Substitutions in a minibinder against a Rhodomicrobium ABC transporter related protein

A loop phenylalanine marks this site on an ABC transporter related protein from Rhodomicrobium, alongside helices that offer both hydrophobic and charged side chains. All structures and binding effects here were computed, not measured, and may be mistaken.

Target sequence: MALALEDVTLKAGRATLLKDVSFAVEPGRLVAVLGPNGAGKSTALSVLAGDLKPQSGRVVIDGRDMATVAKSELARVRAVVGQHAAMSFPLTAYEVVALGAHPFAGPERDDIVEESMAAMDVLHLAGRDYPTLSGGERQRIQIARALVQLRPAAKDGARRYLLMDEPTAHLDLKHKILALECARAFADAGGGVLCILHDLGLAQEFSDEIVLLKAGAVFSDGASGNTLTGETISALFEIPVWRSKSLLATL

Starting minibinder, 63 residues: MRLIAEEVRIKDDPRPIVAAARVADDDDPDSPYTVLLYDPDAKGFADRKLVDVREYTRSELII

In the starting model, the binder's N-terminal loop and strands covered target Met87, Phe89, Leu91 and the helical stretch from Glu95 to His102, while another loop approached target Lys71. Each design was compared with its parent, the best design up to that point.

The first design, Glu6Ile, changed a binder loop residue with no steady target contact. Predicted binding was greatly reduced. The binder could no longer be placed with confidence, a result that the contacts did not explain.

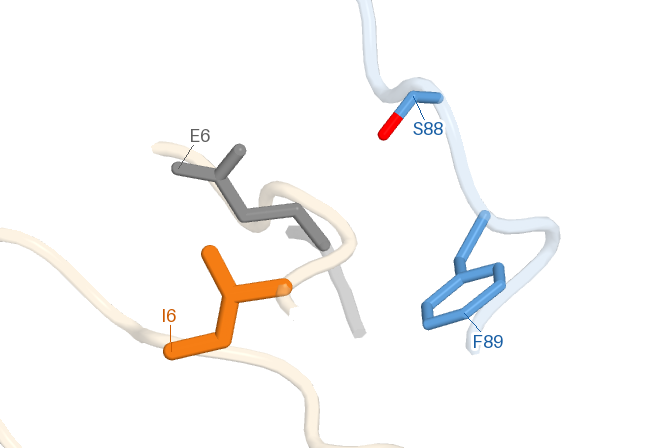
Glu6Ile overlaid on the parent's pose, with the old side chain gray, the new one orange, and target Ser88 and Phe89 blue. Throughout, dashed lines are the polar contacts of just the one model drawn; the description keeps to bonds found in a majority of the models.

Met1Leu altered the binder's first residue, whose backbone hydrogen-bonded to target Asp51. The substitution was predicted to be tolerated. Leucine only grazed target Val80 and Arg145, suggesting that the hydrogen bond was dispensable. The parent stayed.

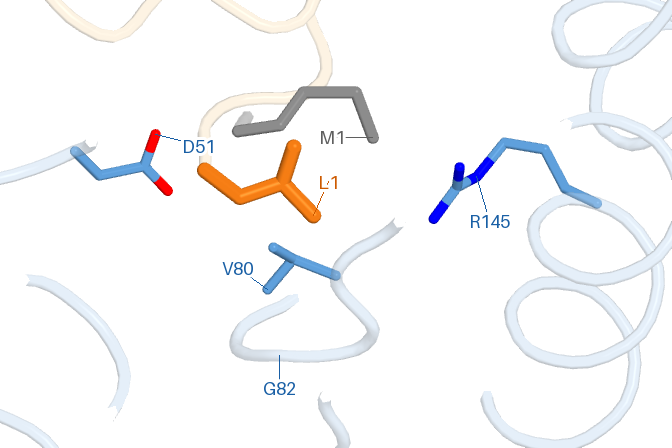
Met1Leu with target Asp51, Val80, Gly82 and Arg145.

Asp25Glu lengthened a binder loop residue that brushed target Asp51. Predicted binding was essentially unchanged, and aspartate stayed. Glutamate packed against Asp51, where like charges may have offset any gain. Binder Glu55 gained a hydrogen bond to target His102, while binder Val53 left target Ala101.

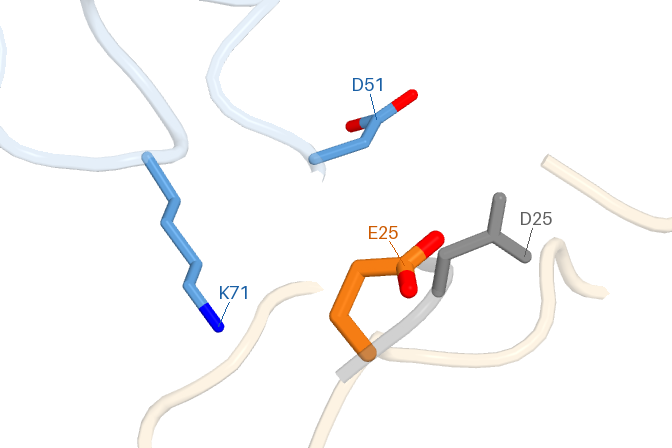
Asp25Glu with target Asp51 and Lys71.

Glu7Met replaced a binder loop residue in glancing contact with target Phe89. It was predicted to be neutral and was not kept. Methionine lay against the ring, a suitable nonpolar pairing that apparently added little.

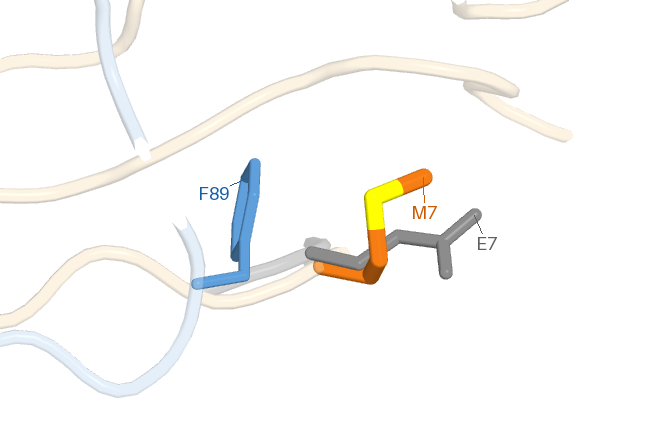
Glu7Met beside target Phe89.

Asp26Ser removed a charge at a binder loop position with no consistent target partner. Predicted binding held level, so the parent remained. Serine hydrogen-bonded to target Lys71, and binder Met1 and Ala19 reached target Val80 and Phe89, respectively, without evident net benefit.

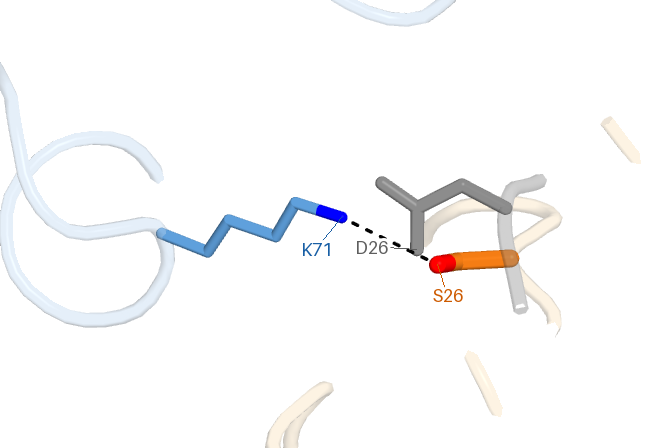
Asp26Ser beside target Lys71.

Glu7Tyr put an aromatic ring where the binder's glutamate had skimmed target Phe89. This was predicted to be tolerated, but was not adopted. Tyrosine met Phe89, and binder Leu3 formed a backbone hydrogen bond with target Ala86; neither seemed to add much.

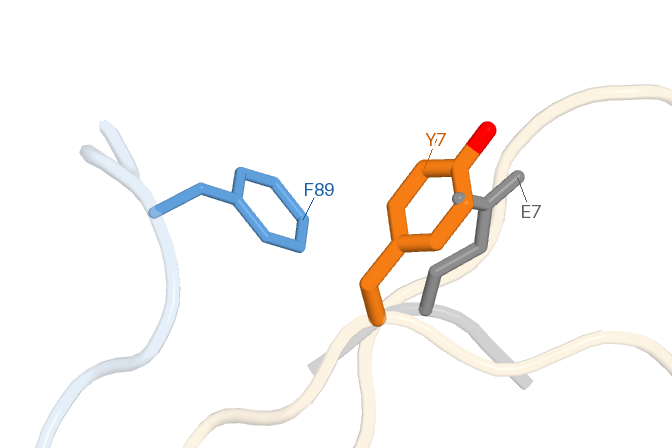
Glu7Tyr beside target Phe89.

Leu36Phe enlarged a residue on the binder's second strand that rested against target Leu91, Glu95 and Leu99. It was predicted to weaken binding and was dropped. No reliable pose emerged, perhaps because the rigid ring did not fit the space leucine occupied.

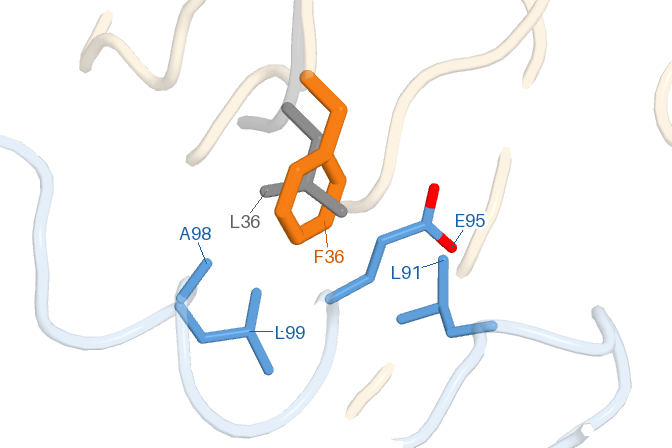
Leu36Phe with target Leu91, Glu95, Ala98 and Leu99.

Glu7Leu revisited the binder's light contact with target Phe89. Predicted binding was about the same, leaving the parent in place. Leucine and binder Ala19 both met Phe89, binder Met1 reached target Val80, and the backbones of binder Leu3 and target Ala86 hydrogen-bonded, while binder Pro32 lost target Lys71. Extra packing from position 7 appeared to matter little.

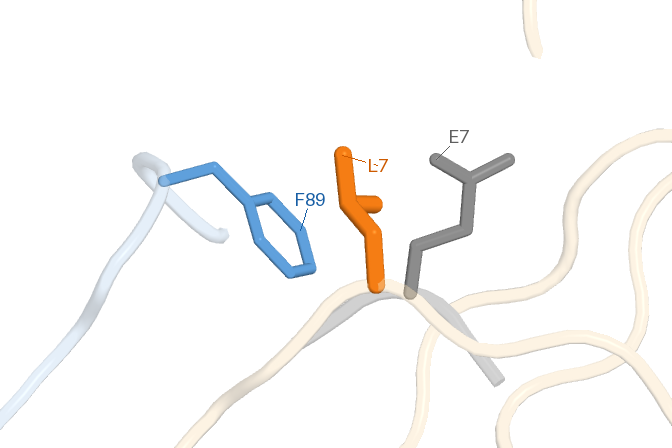
Glu7Leu beside target Phe89.

Glu6Leu exchanged the binder loop glutamate that lacked a stable target contact. The substitution was predicted to be severely damaging and was discarded. As with isoleucine, the pose was uncertain. Glutamate might support the loop's own conformation, but the contacts gave no answer.

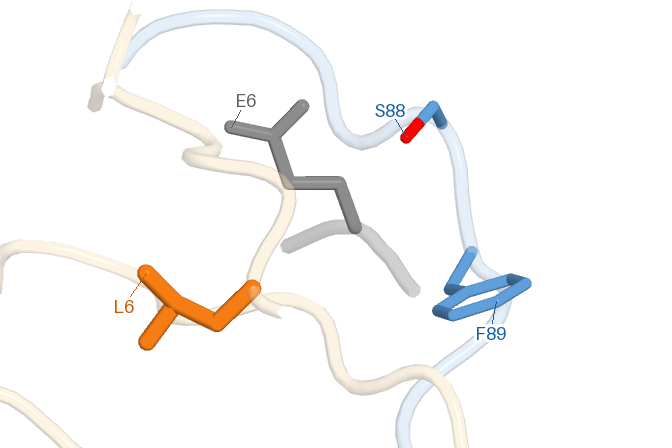
Glu6Leu overlaid on the parent's pose, with target Ser88 and Phe89.

Leu3Phe changed a binder loop residue lying against target Met87, Val96 and Leu99. Predicted binding hardly moved, and leucine was retained. The ring instead contacted target Arg145, possibly trading hydrophobic packing for a comparable interaction with the arginine.

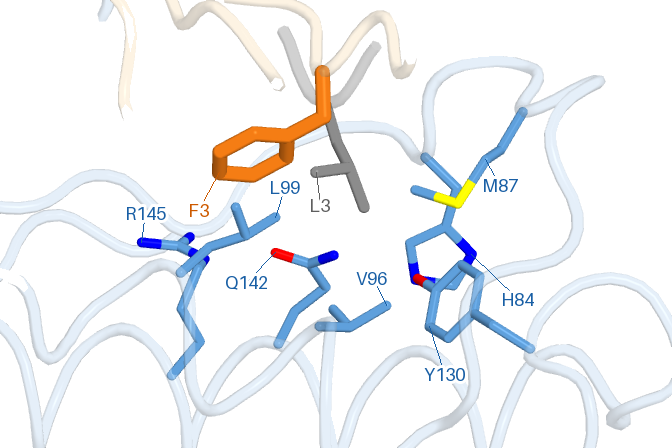
Leu3Phe with target residues including Met87, Val96, Leu99 and Arg145.

Leu36Arg introduced a charge where the binder's leucine touched target Leu91, Glu95 and Leu99. It was predicted to weaken binding sharply and was rejected. The model found no dependable placement. Although Glu95 offered an opposite charge, burying a long, charged side chain between leucines was probably too costly.

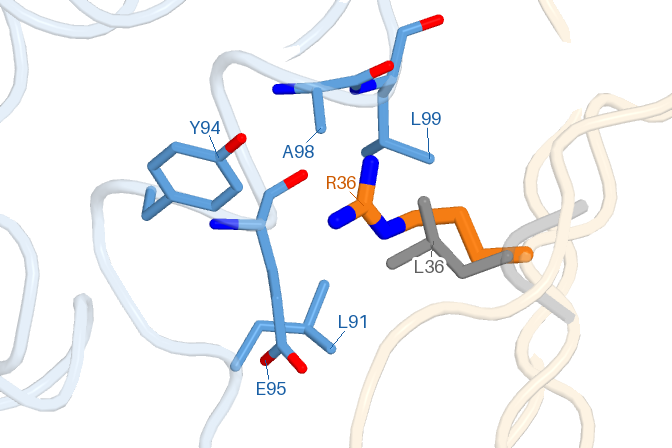
Leu36Arg overlaid on the parent's pose, with target Leu91, Tyr94, Glu95, Ala98 and Leu99.

Val53Trp added bulk on the binder's third strand, where valine met target Ala101 and His102. Predicted binding was reduced, so valine stayed. The complex was not confidently modelled; the indole may have been too large to sit against the helix.

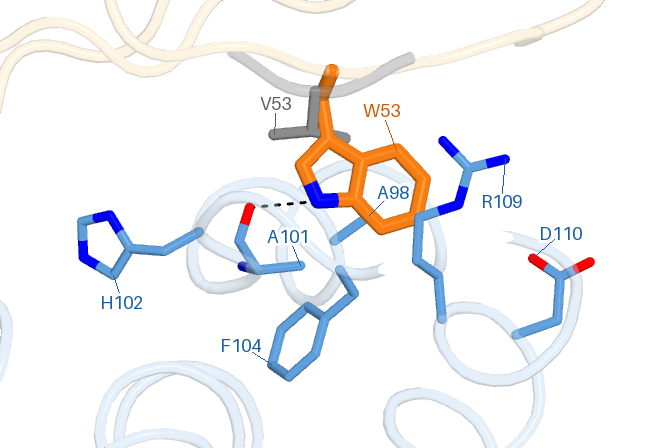
Val53Trp with target residues including Ala98, Ala101, His102 and Arg109.

Thr34Ala trimmed a residue on the binder's second strand that contacted target Leu99. This was predicted to strengthen binding, and the design became the parent. Alanine sat against target His102, which also gained a hydrogen bond with binder Glu55. That bond had appeared with Asp25Glu without benefit, so a closer fit of the small, nonpolar side chain seemed the likelier explanation.

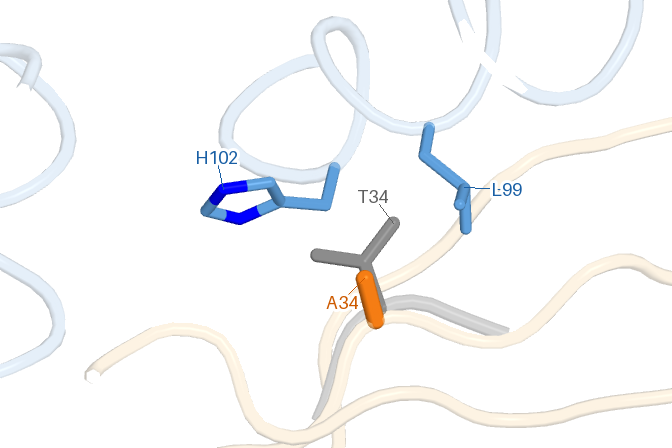
Thr34Ala with target Leu99 and His102.

On this parent, Leu36Tyr replaced the binder leucine set against target Leu91, Glu95 and Leu99. Predicted binding was much reduced, and the design was dropped. No trustworthy pose resulted. Ring bulk was a plausible cause, perhaps compounded by a hydroxyl in largely nonpolar surroundings.

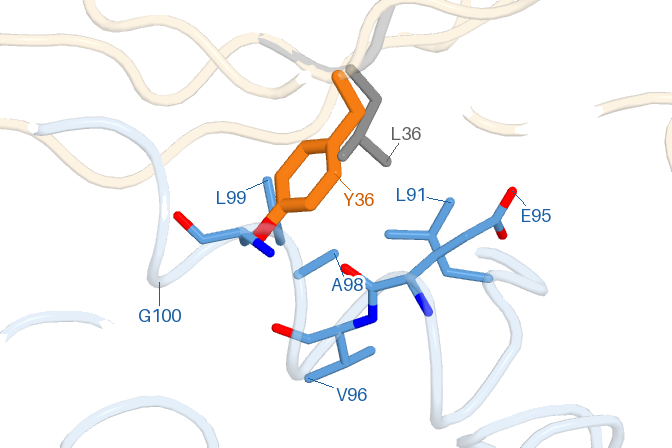
Leu36Tyr overlaid on the parent's pose, with target residues including Leu91, Glu95 and Leu99.

Ala24Ile enlarged a binder loop residue that only just reached target Asp51. It was predicted to be strongly advantageous and joined Thr34Ala in a new parent. Isoleucine packed against target Lys71 and Leu74. Binder Val23 also met target Ala75, the backbone of binder Asp25 hydrogen-bonded to Asp51, and binder Leu3 reached target Leu91. The larger hydrophobe probably anchored the loop against the leucine and the lysine's aliphatic stem.

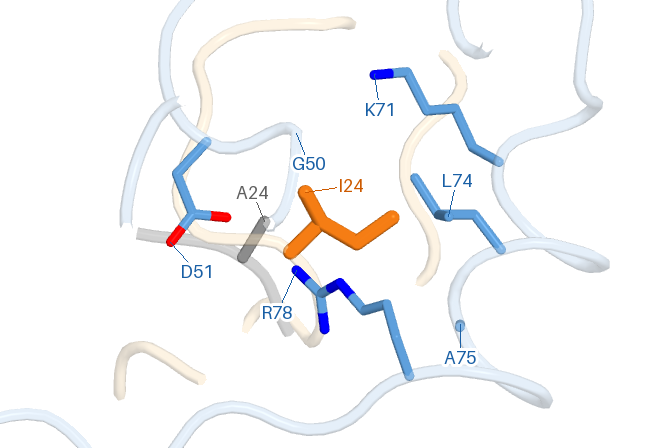
Ala24Ile with target residues including Asp51, Lys71, Leu74 and Ala75.

Ser31Ala removed the hydroxyl from a binder loop residue touching target Lys71. The substitution was predicted to weaken binding greatly and was not kept. Alanine had no lasting target contact, and binder Asp26 and Asp28 lost their packing against target Asp51 and Lys71, respectively, while contacts near the binder's N-terminus shifted. The hydroxyl may have held this acidic loop in shape.

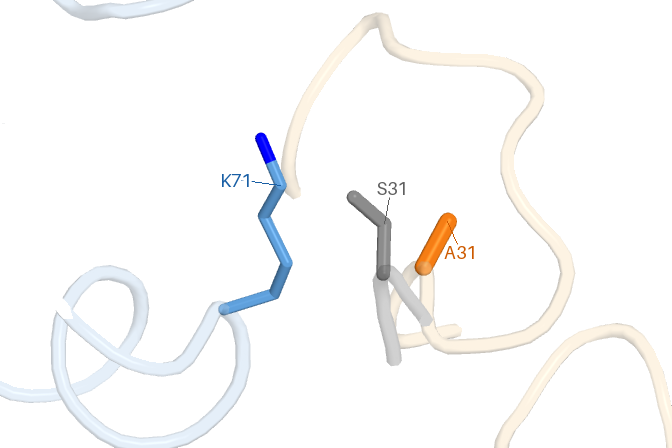
Ser31Ala beside target Lys71.

Pro32Ala changed the adjacent binder residue, which also leaned on target Lys71. Predicted binding was steeply reduced, and proline stayed. Alanine made no steady contact, and binder Met1, Val23 and Ile24 lost target Leu99, Ala75 and Leu74, respectively, although binder Ala5 gained target Met87. Proline's restricted backbone probably helped position the whole loop.

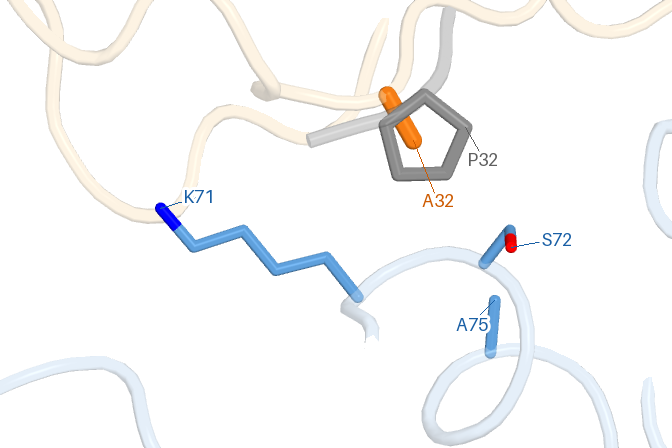
Pro32Ala with target Lys71, Ser72 and Ala75.

Leu36Tyr was then made in the parent carrying Ile24, where the binder's leucine contacted target Leu91, Glu95, Ala98 and Leu99. It was again predicted to be highly damaging and was discarded. The pose was unreliable, suggesting that better loop contacts could not compensate for a poor fit on the strand.

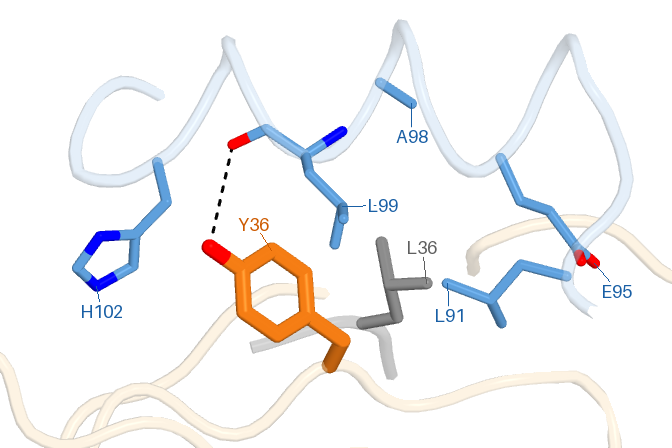
Leu36Tyr with target Leu91, Glu95, Ala98, Leu99 and His102.

The best design overall was Ala24Ile/Thr34Ala, with a confidently modelled interface and greatly improved predicted binding relative to the start.

Final sequence: MRLIAEEVRIKDDPRPIVAAARVIDDDDPDSPYAVLLYDPDAKGFADRKLVDVREYTRSELII

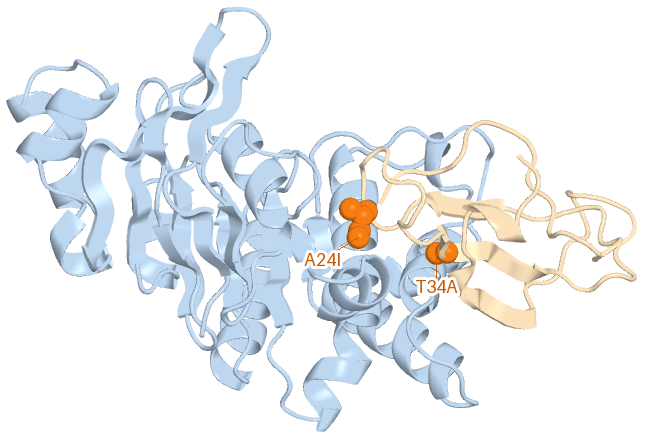
The final complex, with the target pale blue, the binder pale orange and the Ala24Ile/Thr34Ala side chains as orange spheres.

For this target, the predictions favor compact nonpolar side chains on the binder's strands: Leu36 against target Leu91, Glu95, Ala98 and Leu99, with Ala34 and Val53 against target Leu99 and His102. They also favor a larger hydrophobe, Ile24, against target Lys71 and Leu74, in a loop that retains Ser31 and Pro32.

Polar contacts surrounded this packing in the final model. Binder Asp26 and Asp28 formed salt bridges with target Lys71, binder Tyr38 and Arg48 engaged target Glu95, and binder Asp52 and Glu55 paired with target Arg109 and His102, respectively, though their separate contributions were not established. Binder Leu3 and Phe45 covered target Phe89, and reaching that ring from position 7 had brought no predicted gain. The predictions argue against aromatic rings or arginine at binder position 36, tryptophan at 53, branched hydrophobes in place of Glu6, and alanine at 31 or 32.